# Mutating a minibinder against a HEAT repeat protein

A target tryptophan, lying against the binder's second helix, was the most distinctive residue of this site on a HEAT repeat domain-containing protein from Pseudomonadota. The 64-residue minibinder had two helices joined by a long loop. All structures and binding effects here were computed, and only experiments could confirm them.

Target sequence: MSGLYEKAEFALRANDSAAFWAALAGVDAHMTAPLLARLLLEDWHEEHEDIVFELGLIGENCATSAIAQAAQKNFEYLVRWGNLEEFQRKCAYALARIGSGDSKVALELMAQQFDTGVSKYAEEGLRHWAVPVKKRG

Starting binder: SVEELLAEIRRALQRLPTLSTIFVGRSEPGFSGSPSSGWSAEDEIAKIEAQIAVLLAEIEEELA

Predicted starting complex, target first:
């Protein structure tokens, strides 16, 4: 716990993606969700689509708040490269895969936003809510 | 500026080891079948390659 979090904290402060992922190597995926959720909200990297996909596969509710927040962000590179709506859709699907009470509330709040890409993907996510988390075993 | 464009290239390239980490032992892209999702590592790599090609062209334009 302390060694993992200390190494990951150092990588976050240093804006060092390679060091961050190295700190997580060999760690149980469920243990990594809080740290991935923190990285998801950082703006110095271009890995948001990858991180949110992984958080959905892990399926831990602790990431729900971060995913909902990230869905509202206009990360510059996602806008520049035309991937913002795809990211918003990935966020909604990650919330649906988590399948918790909190993730349903997050999708419902997102769906209430007027006439936005976020709201249409939240509605799509609610149609698929509680998608089983894919597990290796 | 050229310096900023090079920084964009570095950040795009950093996705490659991350994709390797995430896709090892995982094959399913969530709600697979969405054409816009880019769930496969192949699709994400193709996006990275396209980005780098554009950024290199922009650098050449800046240096002209």
């Amino acid at each position: 716990m302390s060694g993992l979090y200390e190494k990951a904290e150092f990588a976050l402060r240093a804006n060092d993606s390679a060091a961050f992922w190295a700190a997580l190597a060999g760690v149980d995926a469920h243990m990594t969700a809080p740290l991935l959720a923190r990285l998801l909200l950082e703006d110095w990297h271009e890995e948001h689509e990858d991180i949110v996909f992984e958080l959905g596969l892990i399926g831990e509710n602790c990431a729900t708040s971060a995913i909902a927040q990230a869905a509202q962000k206009n990360f510059e590179y996602l806008v520049r490269w035309g991937n913002l709506e795809e990211f918003q859709r990935k966020c909604a699907y990650a919330l649906a895969r988590i399948g918790s009470g909190d993730s349903k509330v997050a999708l419902e709040l997102m769906a209430q936003q007027f006439d936005t890409g976020v709201s249409k993907y939240a509605e799509e996510g609610l149609r698929h809510w509680a998608v089983p988390v894919k597990k290796r075993g | 500026s050229v310096e900023e464009l090079l920084a964009e290239i570095r950040r795009a390239l950093q996705r490659l080891p991350t994709l390797s980490t995430i896709f090892v032992g995982r094959s399913e892209p969530g709600f697979s079948g969405s054409p816009s999702s880019g769930w496969s590592a192949e699709d994400e790599i193709a996006k990275i390659e396209a980005q780098i090609a554009v950024l290199l062209a922009e650098i050449e334009e800046e240096l002209a």

Residues below are the binder's unless marked as the target's. Each trial began from the baseline, the best design so far.

1. Lysine went in place of Leu19, which had rested against target Asp50, and glycine in place of Glu28, which had paired with target Arg97. The variant was far inferior by the score. No reliable pose emerged, but lost packing, a lost salt bridge and a looser loop were all possible causes.

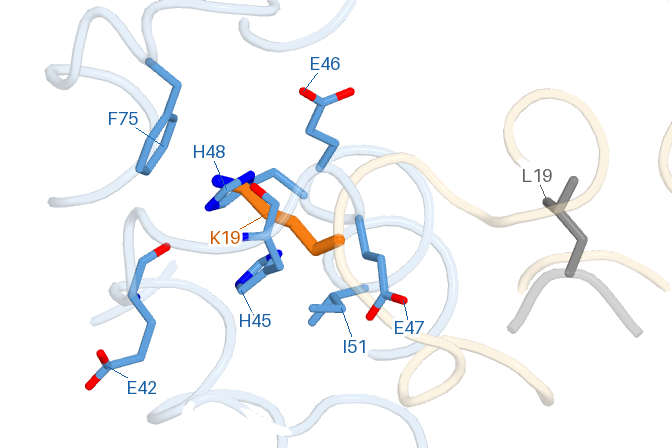
Lysine (orange) in place of Leu19 (gray), overlaid on the earlier pose, with target Glu46, Glu47 and His48 in blue. Only one of the repeated predictions is pictured each time, with dashes for its possible hydrogen bonds; only those that persist from model to model count as bonds in the text.

2. This trial put asparagine in place of Thr18, tryptophan in place of Arg26 and tyrosine in place of Gln51. Thr18 had hydrogen-bonded to target Trp21 and Glu47, Arg26 had paired with target Glu54, and Gln51 had touched target Trp81. By the score, it was far inferior. The binder could not be placed with confidence, leaving the cause unresolved.

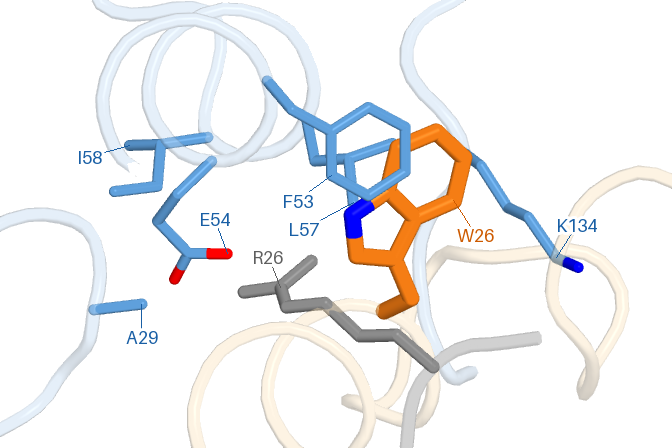
Tryptophan in place of Arg26, overlaid on the earlier pose near target Phe53, Glu54 and Leu57.

3. Isoleucine went in place of both Gly38, a loop residue without steady contacts, and Val54, which had leaned on target Trp81. The result was far inferior by the score, and its pose was uncertain. The loop may have needed a backbone shape that glycine adopts more easily.

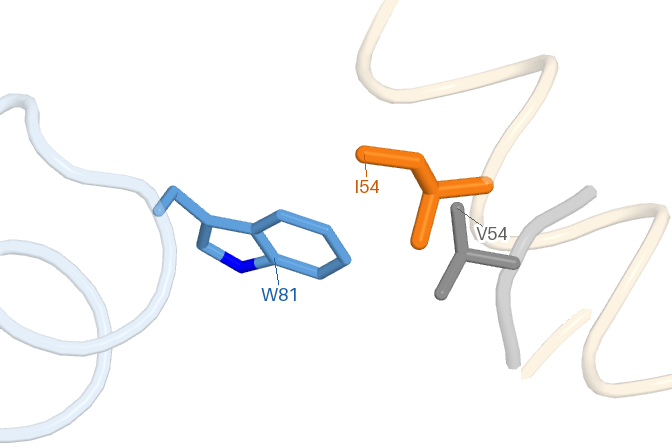
Isoleucine in place of Val54, beside target Trp81.

4. Valine went in place of Ile22, which had touched target Trp21, Asp50 and Glu54, and aspartate in place of Ser32, which had no regular partner. Superior by the score, this became the baseline. Val22 kept only target Trp21, while Asp32 hydrogen-bonded to target His128. That bond plausibly anchored the loop, although neither mutation was tested alone.

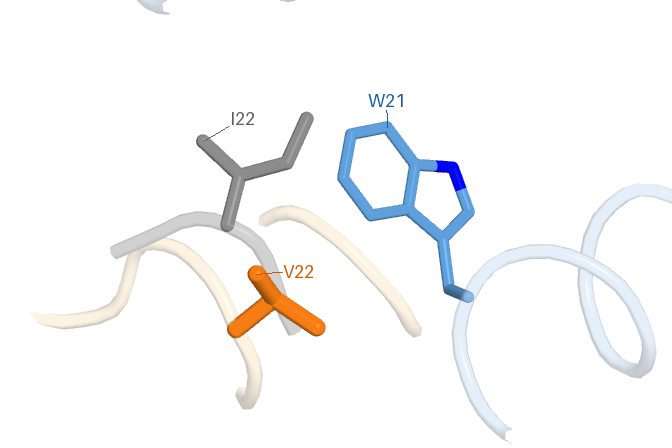
Valine in place of Ile22 near target Trp21, with the old binder overlaid on the new pose.

5. The mutations were leucine in place of Phe23, which had touched target Trp21, Asp50 and Glu54, and glycine in place of Phe31, which had nestled around target Tyr93 and His128. The pair proved inferior by the score. Leu23 retained only target Asp50, Gly31 made no lasting contact, and Asp32 lost its hydrogen bond. Reduced aromatic packing was the likely cost.

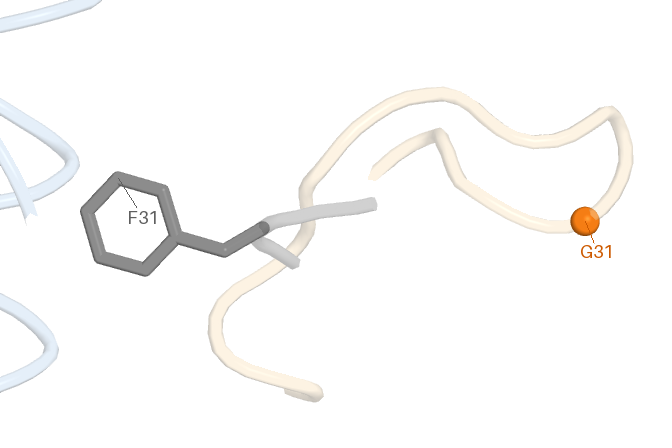
Glycine in place of Phe31, with the old binder overlaid on the new pose and no target residue close enough to draw.

6. Serine went in place of Glu44, which had paired with target Lys90 but sat near target Glu49 and Asp50, and valine in place of Ile48, which lacked steady contacts. The design was superior by the score and was carried forward. Ser44 only grazed target Asp50, Val48 stayed unengaged, and Arg15 and Lys47 gained salt bridges to target Glu49. Relief of repulsion between acids probably outweighed the lost pairing.

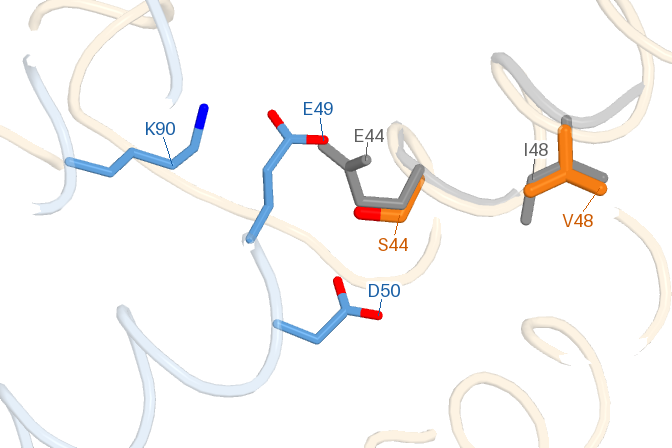
Serine in place of Glu44 and valine in place of Ile48, with target Glu49, Asp50 and Lys90.

7. This trial put lysine in place of Ala12, alanine in place of Ser37 and tyrosine in place of Trp39. Ala12 had brushed target Glu46, Ser37 had touched target Arg89, and Trp39 had engaged target Asp50, Phe53 and Lys90. It came out inferior by the score. Lys12 gained a salt bridge to target Glu46 and Ala37 reached target Tyr93, while Tyr39 lost target Lys90. These mixed changes gave no clear explanation.

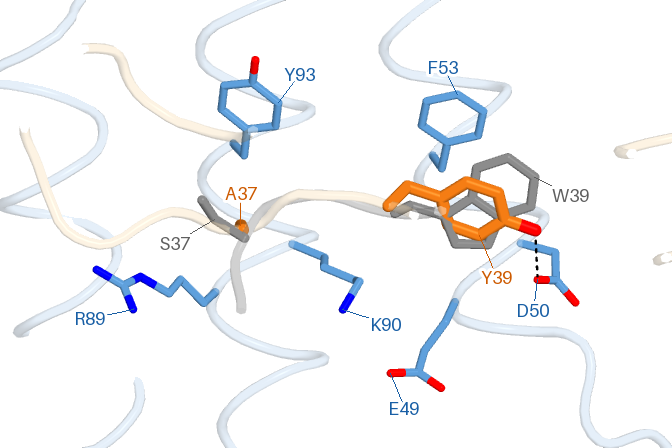
Tyrosine in place of Trp39 and alanine in place of Ser37, with target Asp50, Phe53, Arg89 and Lys90.

8. Threonine went in place of Val54, isoleucine in place of Leu55 and arginine in place of Leu56. Val54 and Leu55 had lain against target Trp81, whereas Leu56 had no steady target partner. By the score, the variant was far inferior. It gave no dependable pose; perhaps the mutations disturbed packing between the binder's helices.

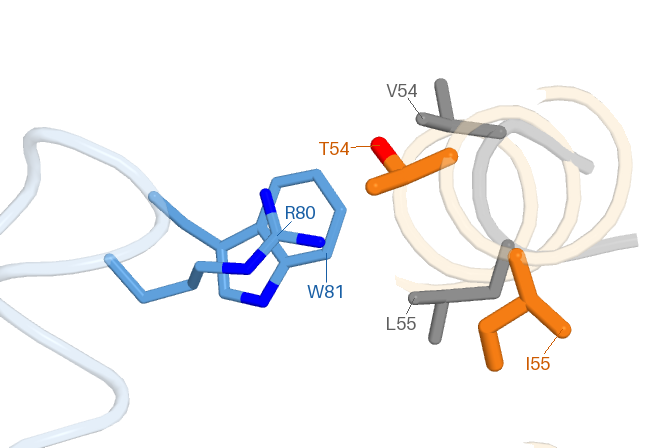
Threonine in place of Val54 and isoleucine in place of Leu55, overlaid on the earlier pose near target Arg80 and Trp81.

9. Tyrosine went in place of Glu28, by then resting on target Phe53 and Leu57, and glutamine in place of Ser37, which had touched target Arg89. This was far inferior by the score. Both kept those partners, and Gln37 added a hydrogen bond to target Arg89. However, Asp32 and Ser34 lost their hydrogen bonds, suggesting that the larger side chains shifted the loop.

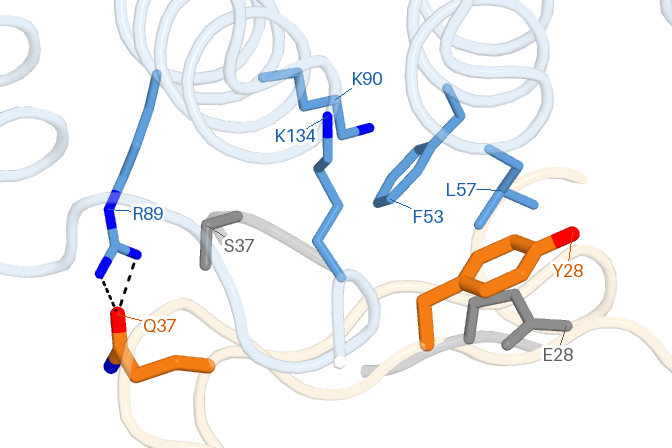
Tyrosine in place of Glu28 and glutamine in place of Ser37, with target Phe53, Leu57 and Arg89.

10. The mutations were phenylalanine in place of Val22, leucine in place of Asp32 and tyrosine in place of Ser34. The old residues had met target Trp21, His128 and Arg89, respectively. The combination proved far inferior by the score. Phe22 reached target Leu24 and Tyr34 lay against target Tyr93 and His128, but the hydrogen bonds from positions 32 and 34 vanished. Added bulk apparently could not replace those polar anchors.

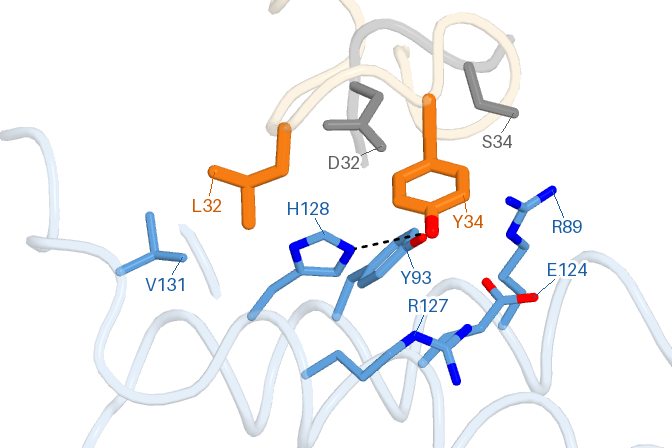
Tyrosine in place of Ser34 and leucine in place of Asp32, with target Arg89, Tyr93 and His128.

11. Histidine went in place of Pro17, which lacked steady contacts, with threonine in place of Val54 and isoleucine in place of Leu55, both neighbours of target Trp81. The design was superior by the score and became the baseline. Thr54 and Ile55 kept that neighbour, His17 found no partner, and Arg15 hydrogen-bonded to the backbone of target Glu46. Removing proline may have steadied the first helix. The comparison also cast suspicion on Arg56 in trial 8.

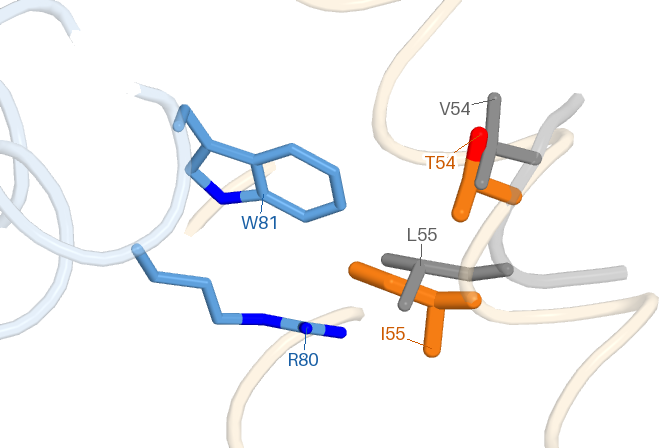
Isoleucine in place of Leu55 and threonine in place of Val54, with target Arg80 and Trp81.

12. Asparagine went in place of Arg26, the partner of target Glu54, and arginine in place of Phe31, which had lain against target Tyr93 and His128. By the score, this was inferior. Asn26 lost the salt bridge, while Arg31 bonded to the backbone of target Pro132 but approached target Arg97. Charge repulsion and lost contacts probably both contributed.

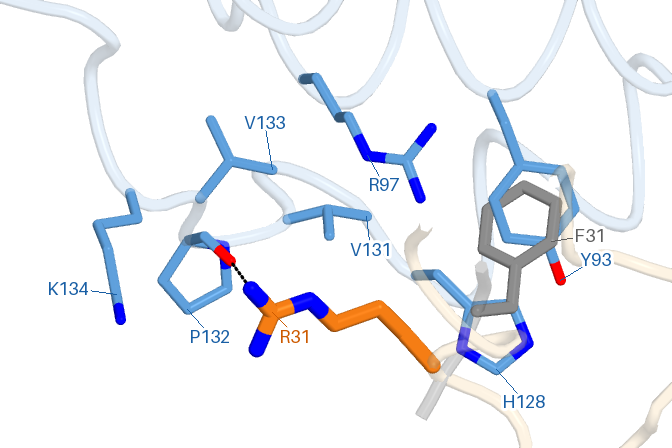
Arginine in place of Phe31, with target Tyr93, Arg97, His128 and Pro132.

13. This trial put lysine in place of Arg15, which had paired with target Asp50, and isoleucine in place of both Pro29 and Phe31, which had contacted target Tyr93. The outcome was inferior by the score. Lys15 lost the salt bridge, the Ile29 backbone bonded to target Arg97, and Ile31 touched target Tyr93, Arg97 and His128. Asp32 also lost its hydrogen bond, so missing polar links may have mattered.

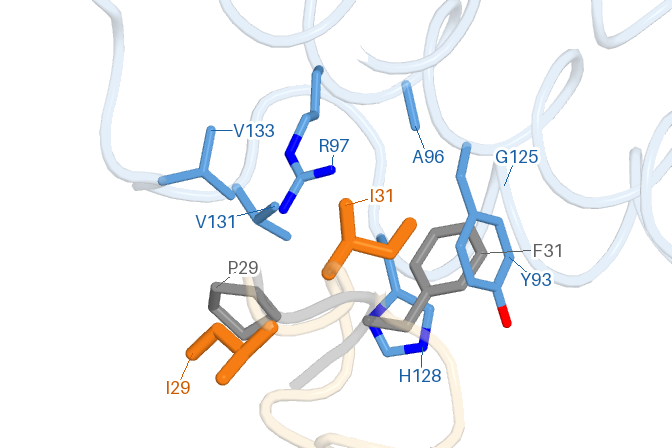
Isoleucine in place of both Phe31 and Pro29, with target Tyr93, Arg97 and His128.

14. Leucine went in place of Pro29, whose backbone had bonded to target Tyr93, and tyrosine in place of Ser37, which had touched target Arg89. The variant was about level by the score, and the baseline stood. The Leu29 backbone switched to target Arg97 and Tyr37 added target Tyr93, while Phe31 traded contacts. Gains and losses seemingly cancelled.

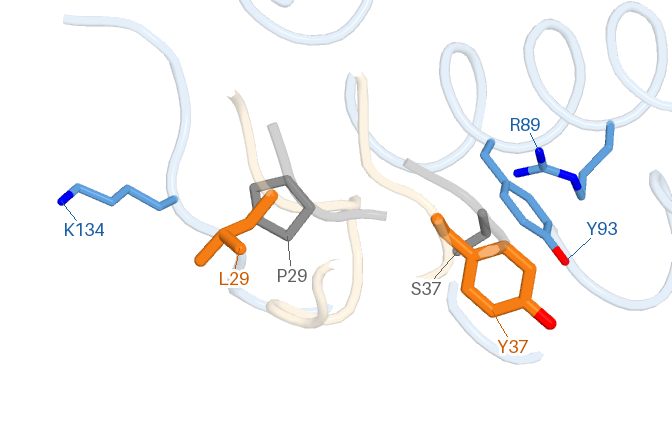
Tyrosine in place of Ser37 and leucine in place of Pro29, with target Arg89, Tyr93 and Lys134.

15. Tyrosine went in place of Trp39, which had engaged target Asp50, Phe53 and Lys90, and glutamate in place of Thr54, which had touched target Trp81. Roughly equal by the score, the variant was not kept. Tyr39 preserved the hydrogen bond to target Asp50 and contact with target Phe53, and Glu54 still met target Trp81. Tyrosine thus seemed an adequate substitute, making it a less likely culprit in trial 7.

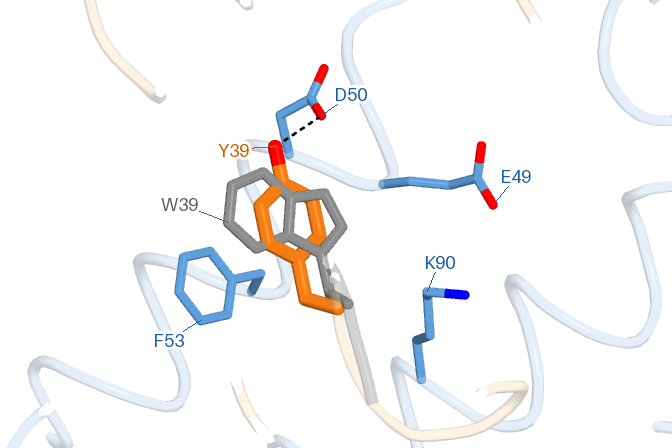
Tyrosine in place of Trp39, with target Asp50, Phe53 and Lys90.

16. Glutamate went in place of Thr18, which had hydrogen-bonded to target Glu47, and arginine in place of both Leu19 and Trp39, which had respectively grazed and bonded to target Asp50. The result was far inferior by the score. No trustworthy pose was found, though an acid beside target Glu47 and the loss of an aromatic ring were plausible liabilities.

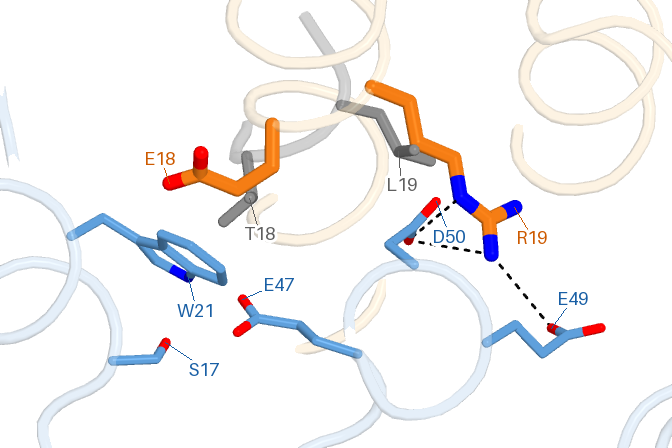
Glutamate in place of Thr18 and arginine in place of Leu19, overlaid on the earlier pose near target Trp21, Glu47 and Asp50.

The best design came from trial 11 and included the mutations of trials 4 and 6. It was far superior to the start by the score, with a confidently predicted interface.

Final binder: SVEELLAEIRRALQRLHTLSTVFVGRSEPGFDGSPSSGWSAEDSIAKVEAQIATILAEIEEELA

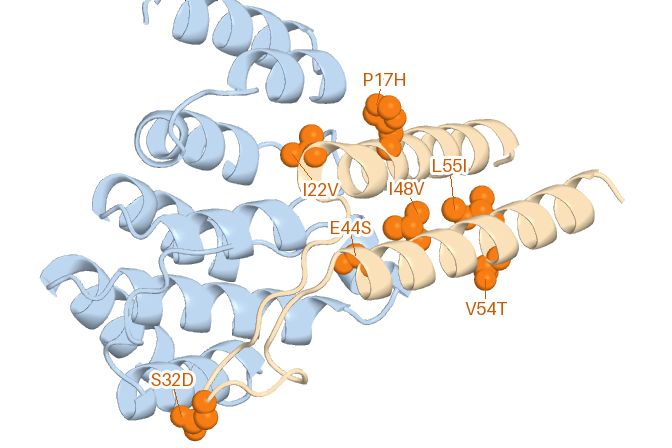
The final complex, with the target pale blue, the binder pale orange and side chains that differ from the start as orange spheres.

On the first helix, the predictions favored designs with Arg11 and Arg15 facing target Glu46 and Asp50, and with Thr18, Val22 and Phe23 around target Trp21. In the loop, they favored Arg26 paired with target Glu54, Phe31 against target Tyr93 and His128, Asp32 bonded to target His128, and a hydrogen-bonding aromatic at position 39. On the second helix, they favored a small neutral residue at 44, with positions 51, 54 and 55 covering target Trp81.

Because mutations came in groups, these preferences remained inferences. The predictions argued for avoiding acids beside the target's Glu47 and Glu49, positive charge at 31, bulky mutations that cost the loop its hydrogen bonds, and replacement of Gly38 or Leu56, which may have supported the binder's own shape.